# Tuning an antibody against a Perkinsus olseni RNA recognition motif

Charged and greasy side chains lay close together at this site, so a binder had to cover nonpolar surface without stranding the charges beside it. The target was a Mei2-like C-terminal RNA recognition motif domain-containing protein from Perkinsus olseni, possibly a single domain of it, and the binder was an antibody Fv. All structures and binding effects described here, however reasonable they look, were computed rather than measured.

Target: MSPIALQTPVAAEIGPTPRGGVTTWMMRNVPSRYTQGELMQEISLAGFEGRFDFFYLPLDRVSMANAGNCFINFTTAEDASEFFDFFAGRVLGRFGSRKVVEVVPAAIQGLPI

Starting Fv: VH: EVKLHQSGAELVNPGASVKISCKAPGYSLIFHLIEWVKQRPGHGLEWIGEIDQLFGETNYNEKFKDKATFTADTSSNTAYMQLSSLTSDDSAVYYCAKSLFHYWGQGTTVTVSS VL: DIELTQSPSSMYASLGERVTITCKASQDIDDKLNWFQQKPGKSPKTLIYHAEYLNDGVPSRFSGSGSGQDYSLIISSLEFEDMGIYYCLQSYEKPWTFGGGTKLELK

Numbering runs sequentially along each chain. Antibody residues are marked VH or VL, and unmarked residues belong to the target. The site included helical residues (Arg19, Phe84, Asp85, Phe86), strand residues (Arg28, Glu102 to Pro105) and loop residues (Ala88 to Val91, Gly96 to Arg98, Val100). Each mutant was built from and compared with the template, the best design up to that point.

## 1. VL Asn55 to Gln

Changing VL Asn55 to Gln in CDR-L2 gave a large predicted loss. The asparagine had hydrogen-bonded to Arg19, whereas the mutant could not be placed reliably on the target. The longer amide may have fitted poorly, but there was no dependable structure to confirm this.

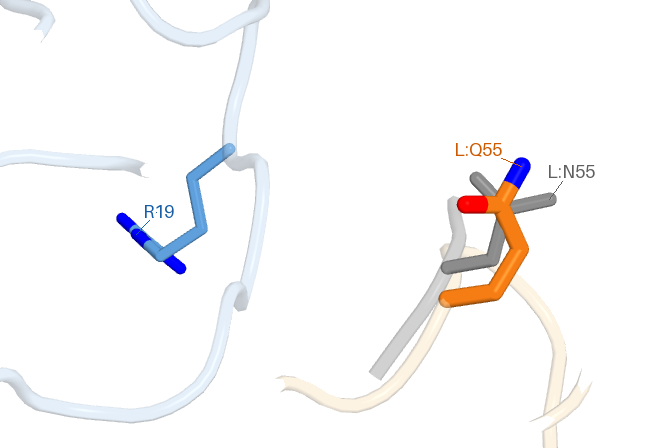
VL Asn55 to Gln near Arg19, with the old side chain gray, the new one orange and target residues blue. These views use one predicted model apiece and draw its polar contacts as dashes; only those that persist from model to model count as bonds in the text.

## 2. VH His32 to Tyr

VH His32 to Tyr, in CDR-H1, was computed to be favorable. Histidine had rested against Phe86, while tyrosine lay against Asp85 in a shifted pose. The larger ring perhaps covered this helix better, and the mutant became the template.

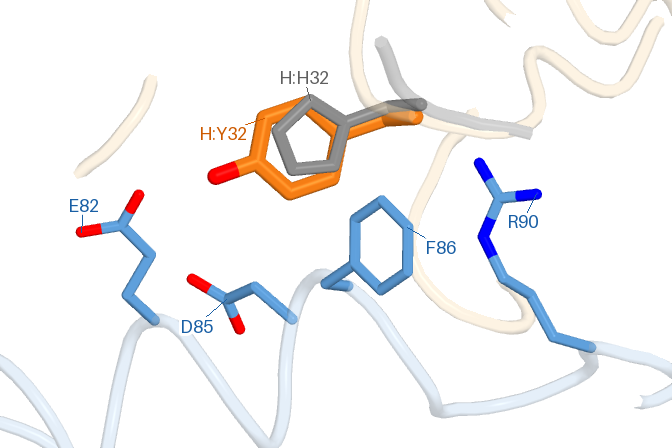
VH His32 to Tyr beside Glu82, Asp85, Phe86 and Arg90.

## 3. VL Asp56 to Gln

With VL Asp56 changed to Gln in CDR-L2, predicted affinity was lower. Aspartate had hydrogen-bonded to the backbone of Arg19 and Gly20, but glutamine merely leaned on Arg19. The pose moved, and VH Tyr103 and VL Asn55 also lost their bonds to Arg19, suggesting that the short carboxylate had steadied this network.

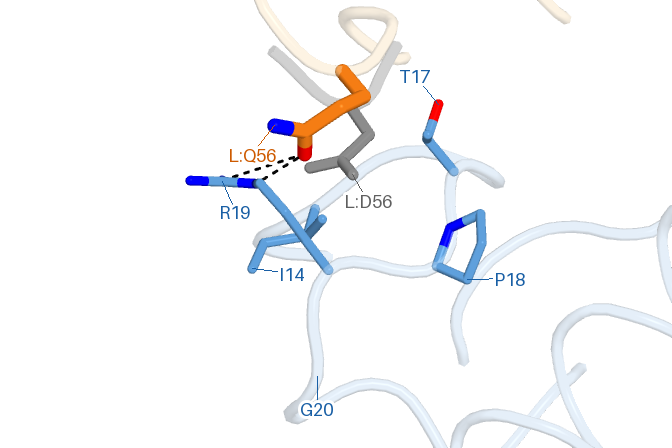
VL Asp56 to Gln near Thr17, Pro18, Arg19 and Gly20.

## 4. VH Tyr103 to Asn

VH Tyr103 to Asn, in CDR-H3, was predicted to destabilize the complex. Tyrosine had lain against Asp85 and hydrogen-bonded to both it and Arg19. Asparagine, probably too short, made no lasting contact, and the altered pose cost contacts with Ala88 and Val100 as well.

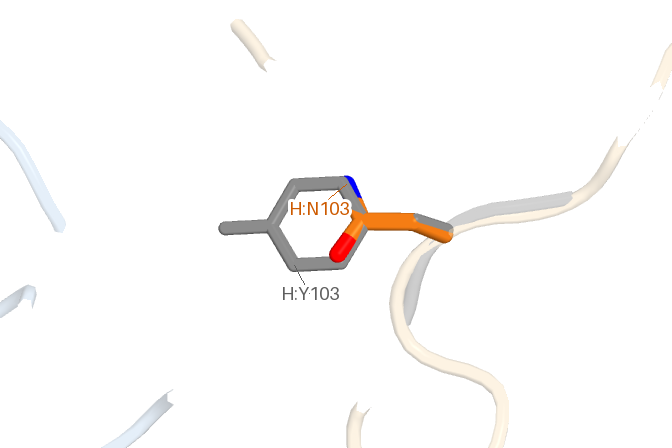
VH Tyr103 to Asn, with the old binder overlaid on the new pose and no target residue close enough to draw.

## 5. VH Asp52 to Gln

The CDR-H2 change VH Asp52 to Gln was predicted to bind worse. A salt bridge to Arg90 gave way to a glancing contact with Val91. As the pose shifted, CDR-H1 gained backbone bonds to Val91 and Phe86, but these apparently did not offset the lost bridge and other contacts.

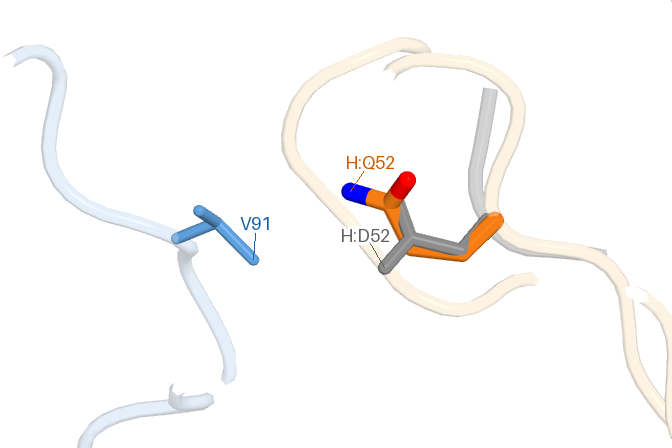
VH Asp52 to Gln near Val91, with the old binder overlaid on the new pose.

## 6. VH Ser99 to His

VH Ser99 to His, in CDR-H3, was computed to be strongly unfavorable. Serine had nestled against Asp85 and hydrogen-bonded to its backbone. No trustworthy pose emerged for histidine, whose ring may have been too bulky for so close an approach.

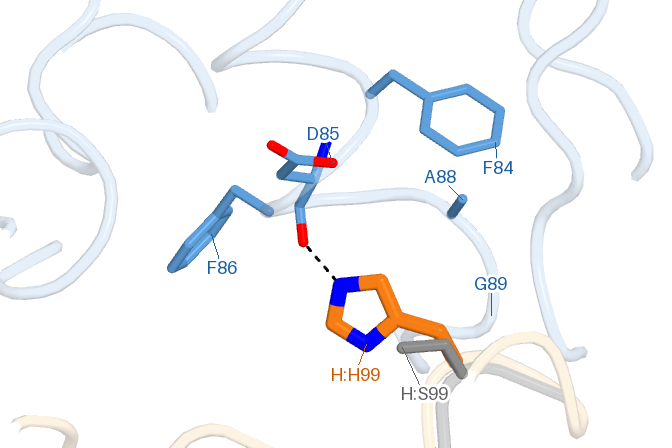
VH Ser99 to His among Phe84, Asp85, Phe86, Ala88 and Gly89.

## 7. VH Phe31 to Asn

Replacing VH Phe31 with Asn in CDR-H1 brought a predicted gain. Both residues made the same backbone hydrogen bond to Arg90, so the contacts did not explain the result. Asparagine was carried forward.

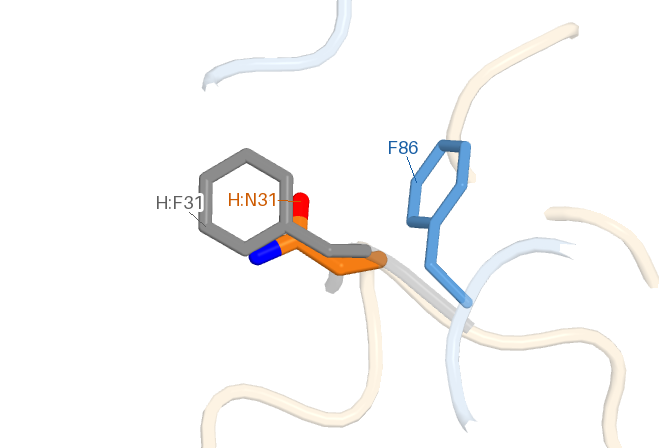
VH Phe31 to Asn near Phe86.

## 8. VH Asp52 to Leu, VH Glu57 to Asp and VL Trp96 to Tyr

Together, VH Asp52 to Leu and VH Glu57 to Asp in CDR-H2, with VL Trp96 to Tyr in CDR-L3, were predicted to stabilize the complex. VH Leu52 traded the Arg90 salt bridge for nonpolar contact with Val91. VH Asp57 formed a bridge to Arg98 where glutamate had been idle, and VL Tyr96 gave up tryptophan's contact with Val100.

In the new pose, VH Asn31 hydrogen-bonded to the Val91 backbone. The Arg90 bridge was therefore dispensable in this combination, though no single change could be credited. All three entered the template.

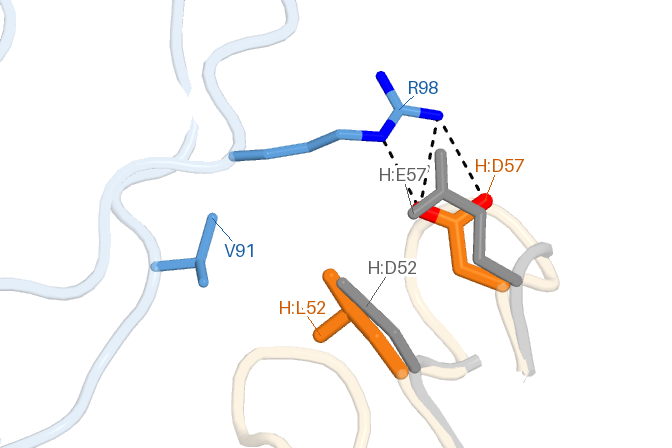
VH Asp52 to Leu and VH Glu57 to Asp near Val91 and Arg98, with the old binder overlaid on the new pose.

## 9. VH Leu33 to Ile

Predicted affinity was higher after VH Leu33 was changed to Ile in CDR-H1. Both isomers touched Val100, leaving the cause unclear, although isoleucine's branching may have given a snugger fit. The change was kept.

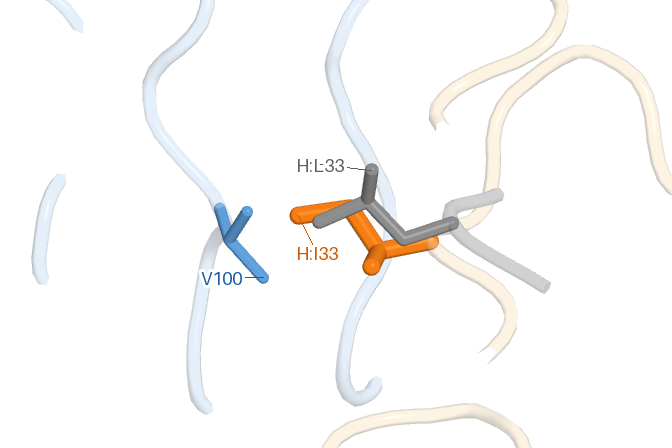
VH Leu33 to Ile beside Val100.

## 10. VH Phe55 to Asn

VH Phe55 to Asn, in CDR-H2, produced a predicted loss. The ring had covered Gly96 and Arg98, and the small amide held neither. A flat aromatic face can lie against both glycine and arginine, which probably suited this loop.

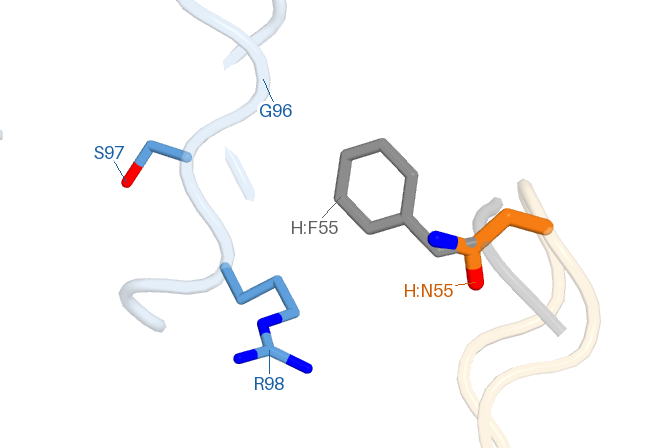
VH Phe55 to Asn beside Gly96, Ser97 and Arg98.

## 11. VH Phe55 to Ile

Changing the same VH Phe55 to Ile was predicted to bind much worse. Isoleucine kept contact with Arg98 but not Gly96, and VL Tyr49 lost its bond to the Val103 backbone. Hydrophobicity alone thus seemed insufficient, although these contacts did not clearly explain why isoleucine fared worse than asparagine.

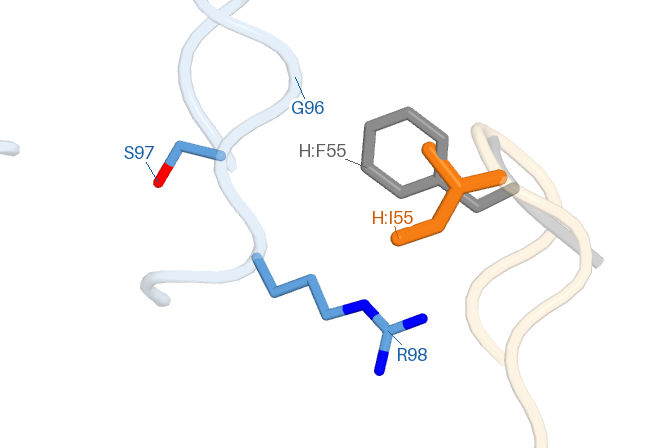
VH Phe55 to Ile beside Gly96, Ser97 and Arg98.

## 12. VH Tyr103 to Arg, VL Tyr53 to Trp and VL Leu54 to Ile

Combining VH Tyr103 to Arg in CDR-H3 with VL Tyr53 to Trp and VL Leu54 to Ile in CDR-L2 was computed to be unfavorable. VH Arg103 replaced tyrosine's packing and hydrogen bond at Asp85 with a salt bridge. VL Trp53 kept Pro105, left Val104 and reached Pro18, Val22 and Gln109, while VL Ile54 newly touched Gly20.

The pose shifted, however, costing VH Asn31 a bond to Val91 and VH Phe55 its contact with Gly96. The new contacts may have come at the expense of better ones, but no one change could be blamed.

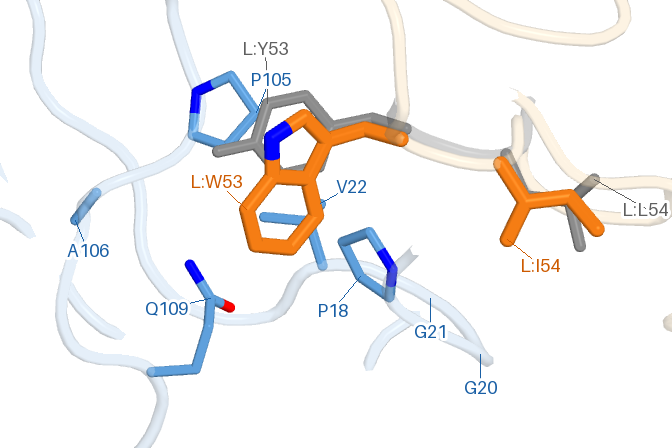
VL Tyr53 to Trp and VL Leu54 to Ile near Pro18, Gly20, Val22, Pro105 and Gln109, with the old binder overlaid on the new pose.

## 13. VH Tyr32 to His, VH Leu52 to Asp and VH His102 to Phe

VH Tyr32 to His, VH Leu52 to Asp and VH His102 to Phe, one in each heavy-chain CDR, caused a large predicted loss. VH Tyr32 had by then settled against Phe86, Gly89 and Arg90, bonding to Arg90 and the Phe86 backbone, whereas histidine touched only Asp85. VH Asp52 lost Val91 without recovering its original salt bridge. VH Phe102 kept Phe84 and added Arg19.

The pose moved, and VH Asn31 lost its backbone pairing with Val91. A weakened hold around Arg90 and Val91 was a plausible cause, though the changes were not separated.

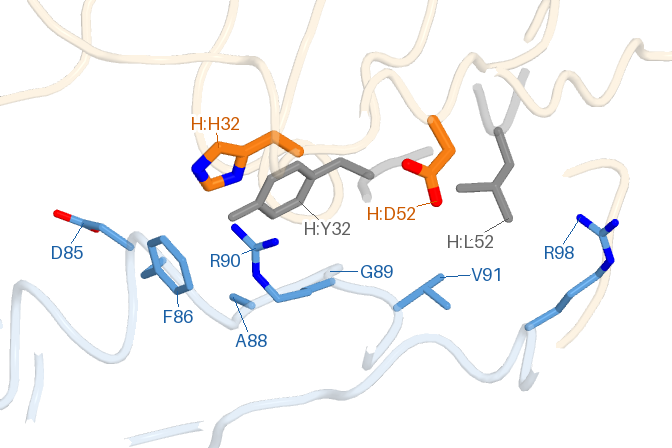
VH Tyr32 to His and VH Leu52 to Asp near Asp85, Phe86, Gly89, Arg90 and Val91.

## 14. VL Lys94 to His

VL Lys94 to His, in CDR-L3, left predicted affinity about the same. Neither side chain engaged the target steadily, and a new bond from VL His50 to Glu102 made no evident difference. The template kept lysine.

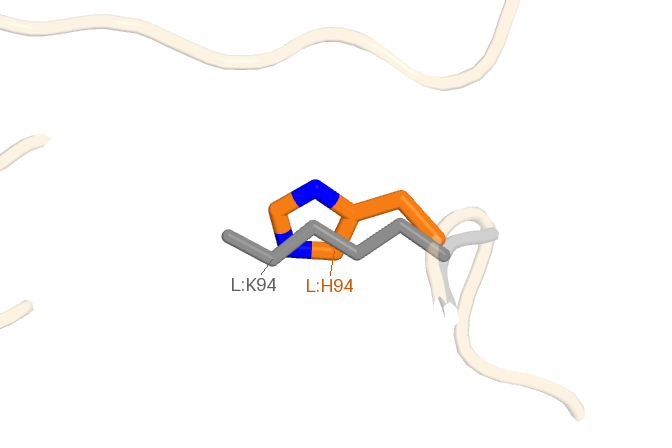
VL Lys94 to His, with no target residue close enough to draw.

## 15. VL Leu54 to Tyr

VL Leu54 to Tyr, in CDR-L2, was computed to be roughly neutral. Tyrosine reached Thr17 and Arg19, which leucine had not, and nearby VL residues gained contacts. VH Tyr32 meanwhile lost its packing against Phe86, perhaps cancelling any benefit. The change was not kept.

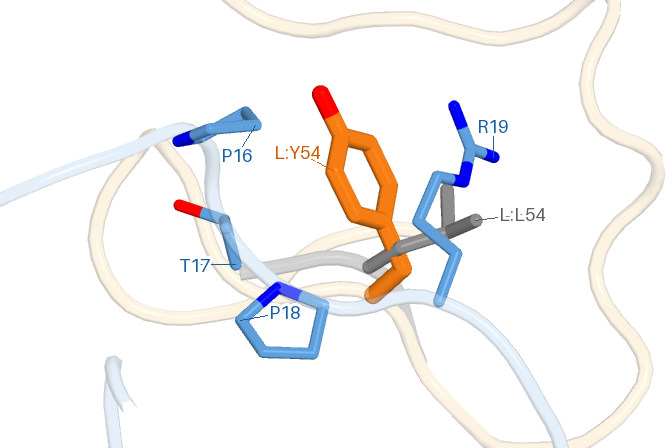
VL Leu54 to Tyr near Pro16, Thr17, Pro18 and Arg19.

## What this target wants from a binder

The best design was mutant 9, carrying VH Asn31, Tyr32, Ile33, Leu52 and Asp57, plus VL Tyr96. It was predicted to bind far better than the starting Fv, and its interface was modelled with confidence.

Final Fv: VH: EVKLHQSGAELVNPGASVKISCKAPGYSLINYIIEWVKQRPGHGLEWIGEILQLFGDTNYNEKFKDKATFTADTSSNTAYMQLSSLTSDDSAVYYCAKSLFHYWGQGTTVTVSS VL: DIELTQSPSSMYASLGERVTITCKASQDIDDKLNWFQQKPGKSPKTLIYHAEYLNDGVPSRFSGSGSGQDYSLIISSLEFEDMGIYYCLQSYEKPYTFGGGTKLELK

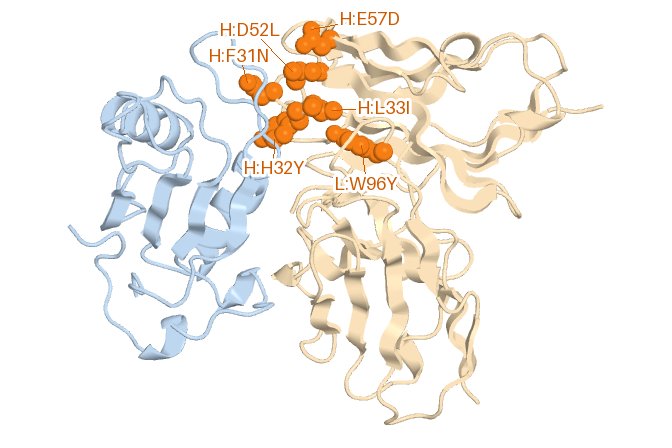
The final complex, with the target pale blue, the binder pale orange and the side chains that differ from the start as orange spheres.

The predictions favored a close CDR-H1 fit: VH Asn31 bonding to Arg90 and Val91, VH Tyr32 spanning Phe86 to Arg90, and VH Ile33 against Val100. In CDR-H2 they favored an aromatic ring at VH 55 over Gly96 and Arg98. Nonpolar VH Leu52 at Val91 and acidic VH Asp57 at Arg98 were supported only as part of a combination.

In CDR-H3, the preferred residues were a small serine at VH 99, finally bonded to the Ala88 backbone, and a tyrosine at VH 103 reaching Asp85. VH Leu100 and VH His102 covered Val100 and Phe84 respectively, while VL Tyr49, His50 and Tyr53 engaged Phe84, Arg28 and the Val103 to Pro105 strand, although none was varied alone.

The predictions argued against bulk at VH 99, asparagine at VH 103, losing the ring at VH 55, and glutamine at VH 52, VL 55 or VL 56. Added contacts at the rim brought no predicted gain when contacts elsewhere were given up.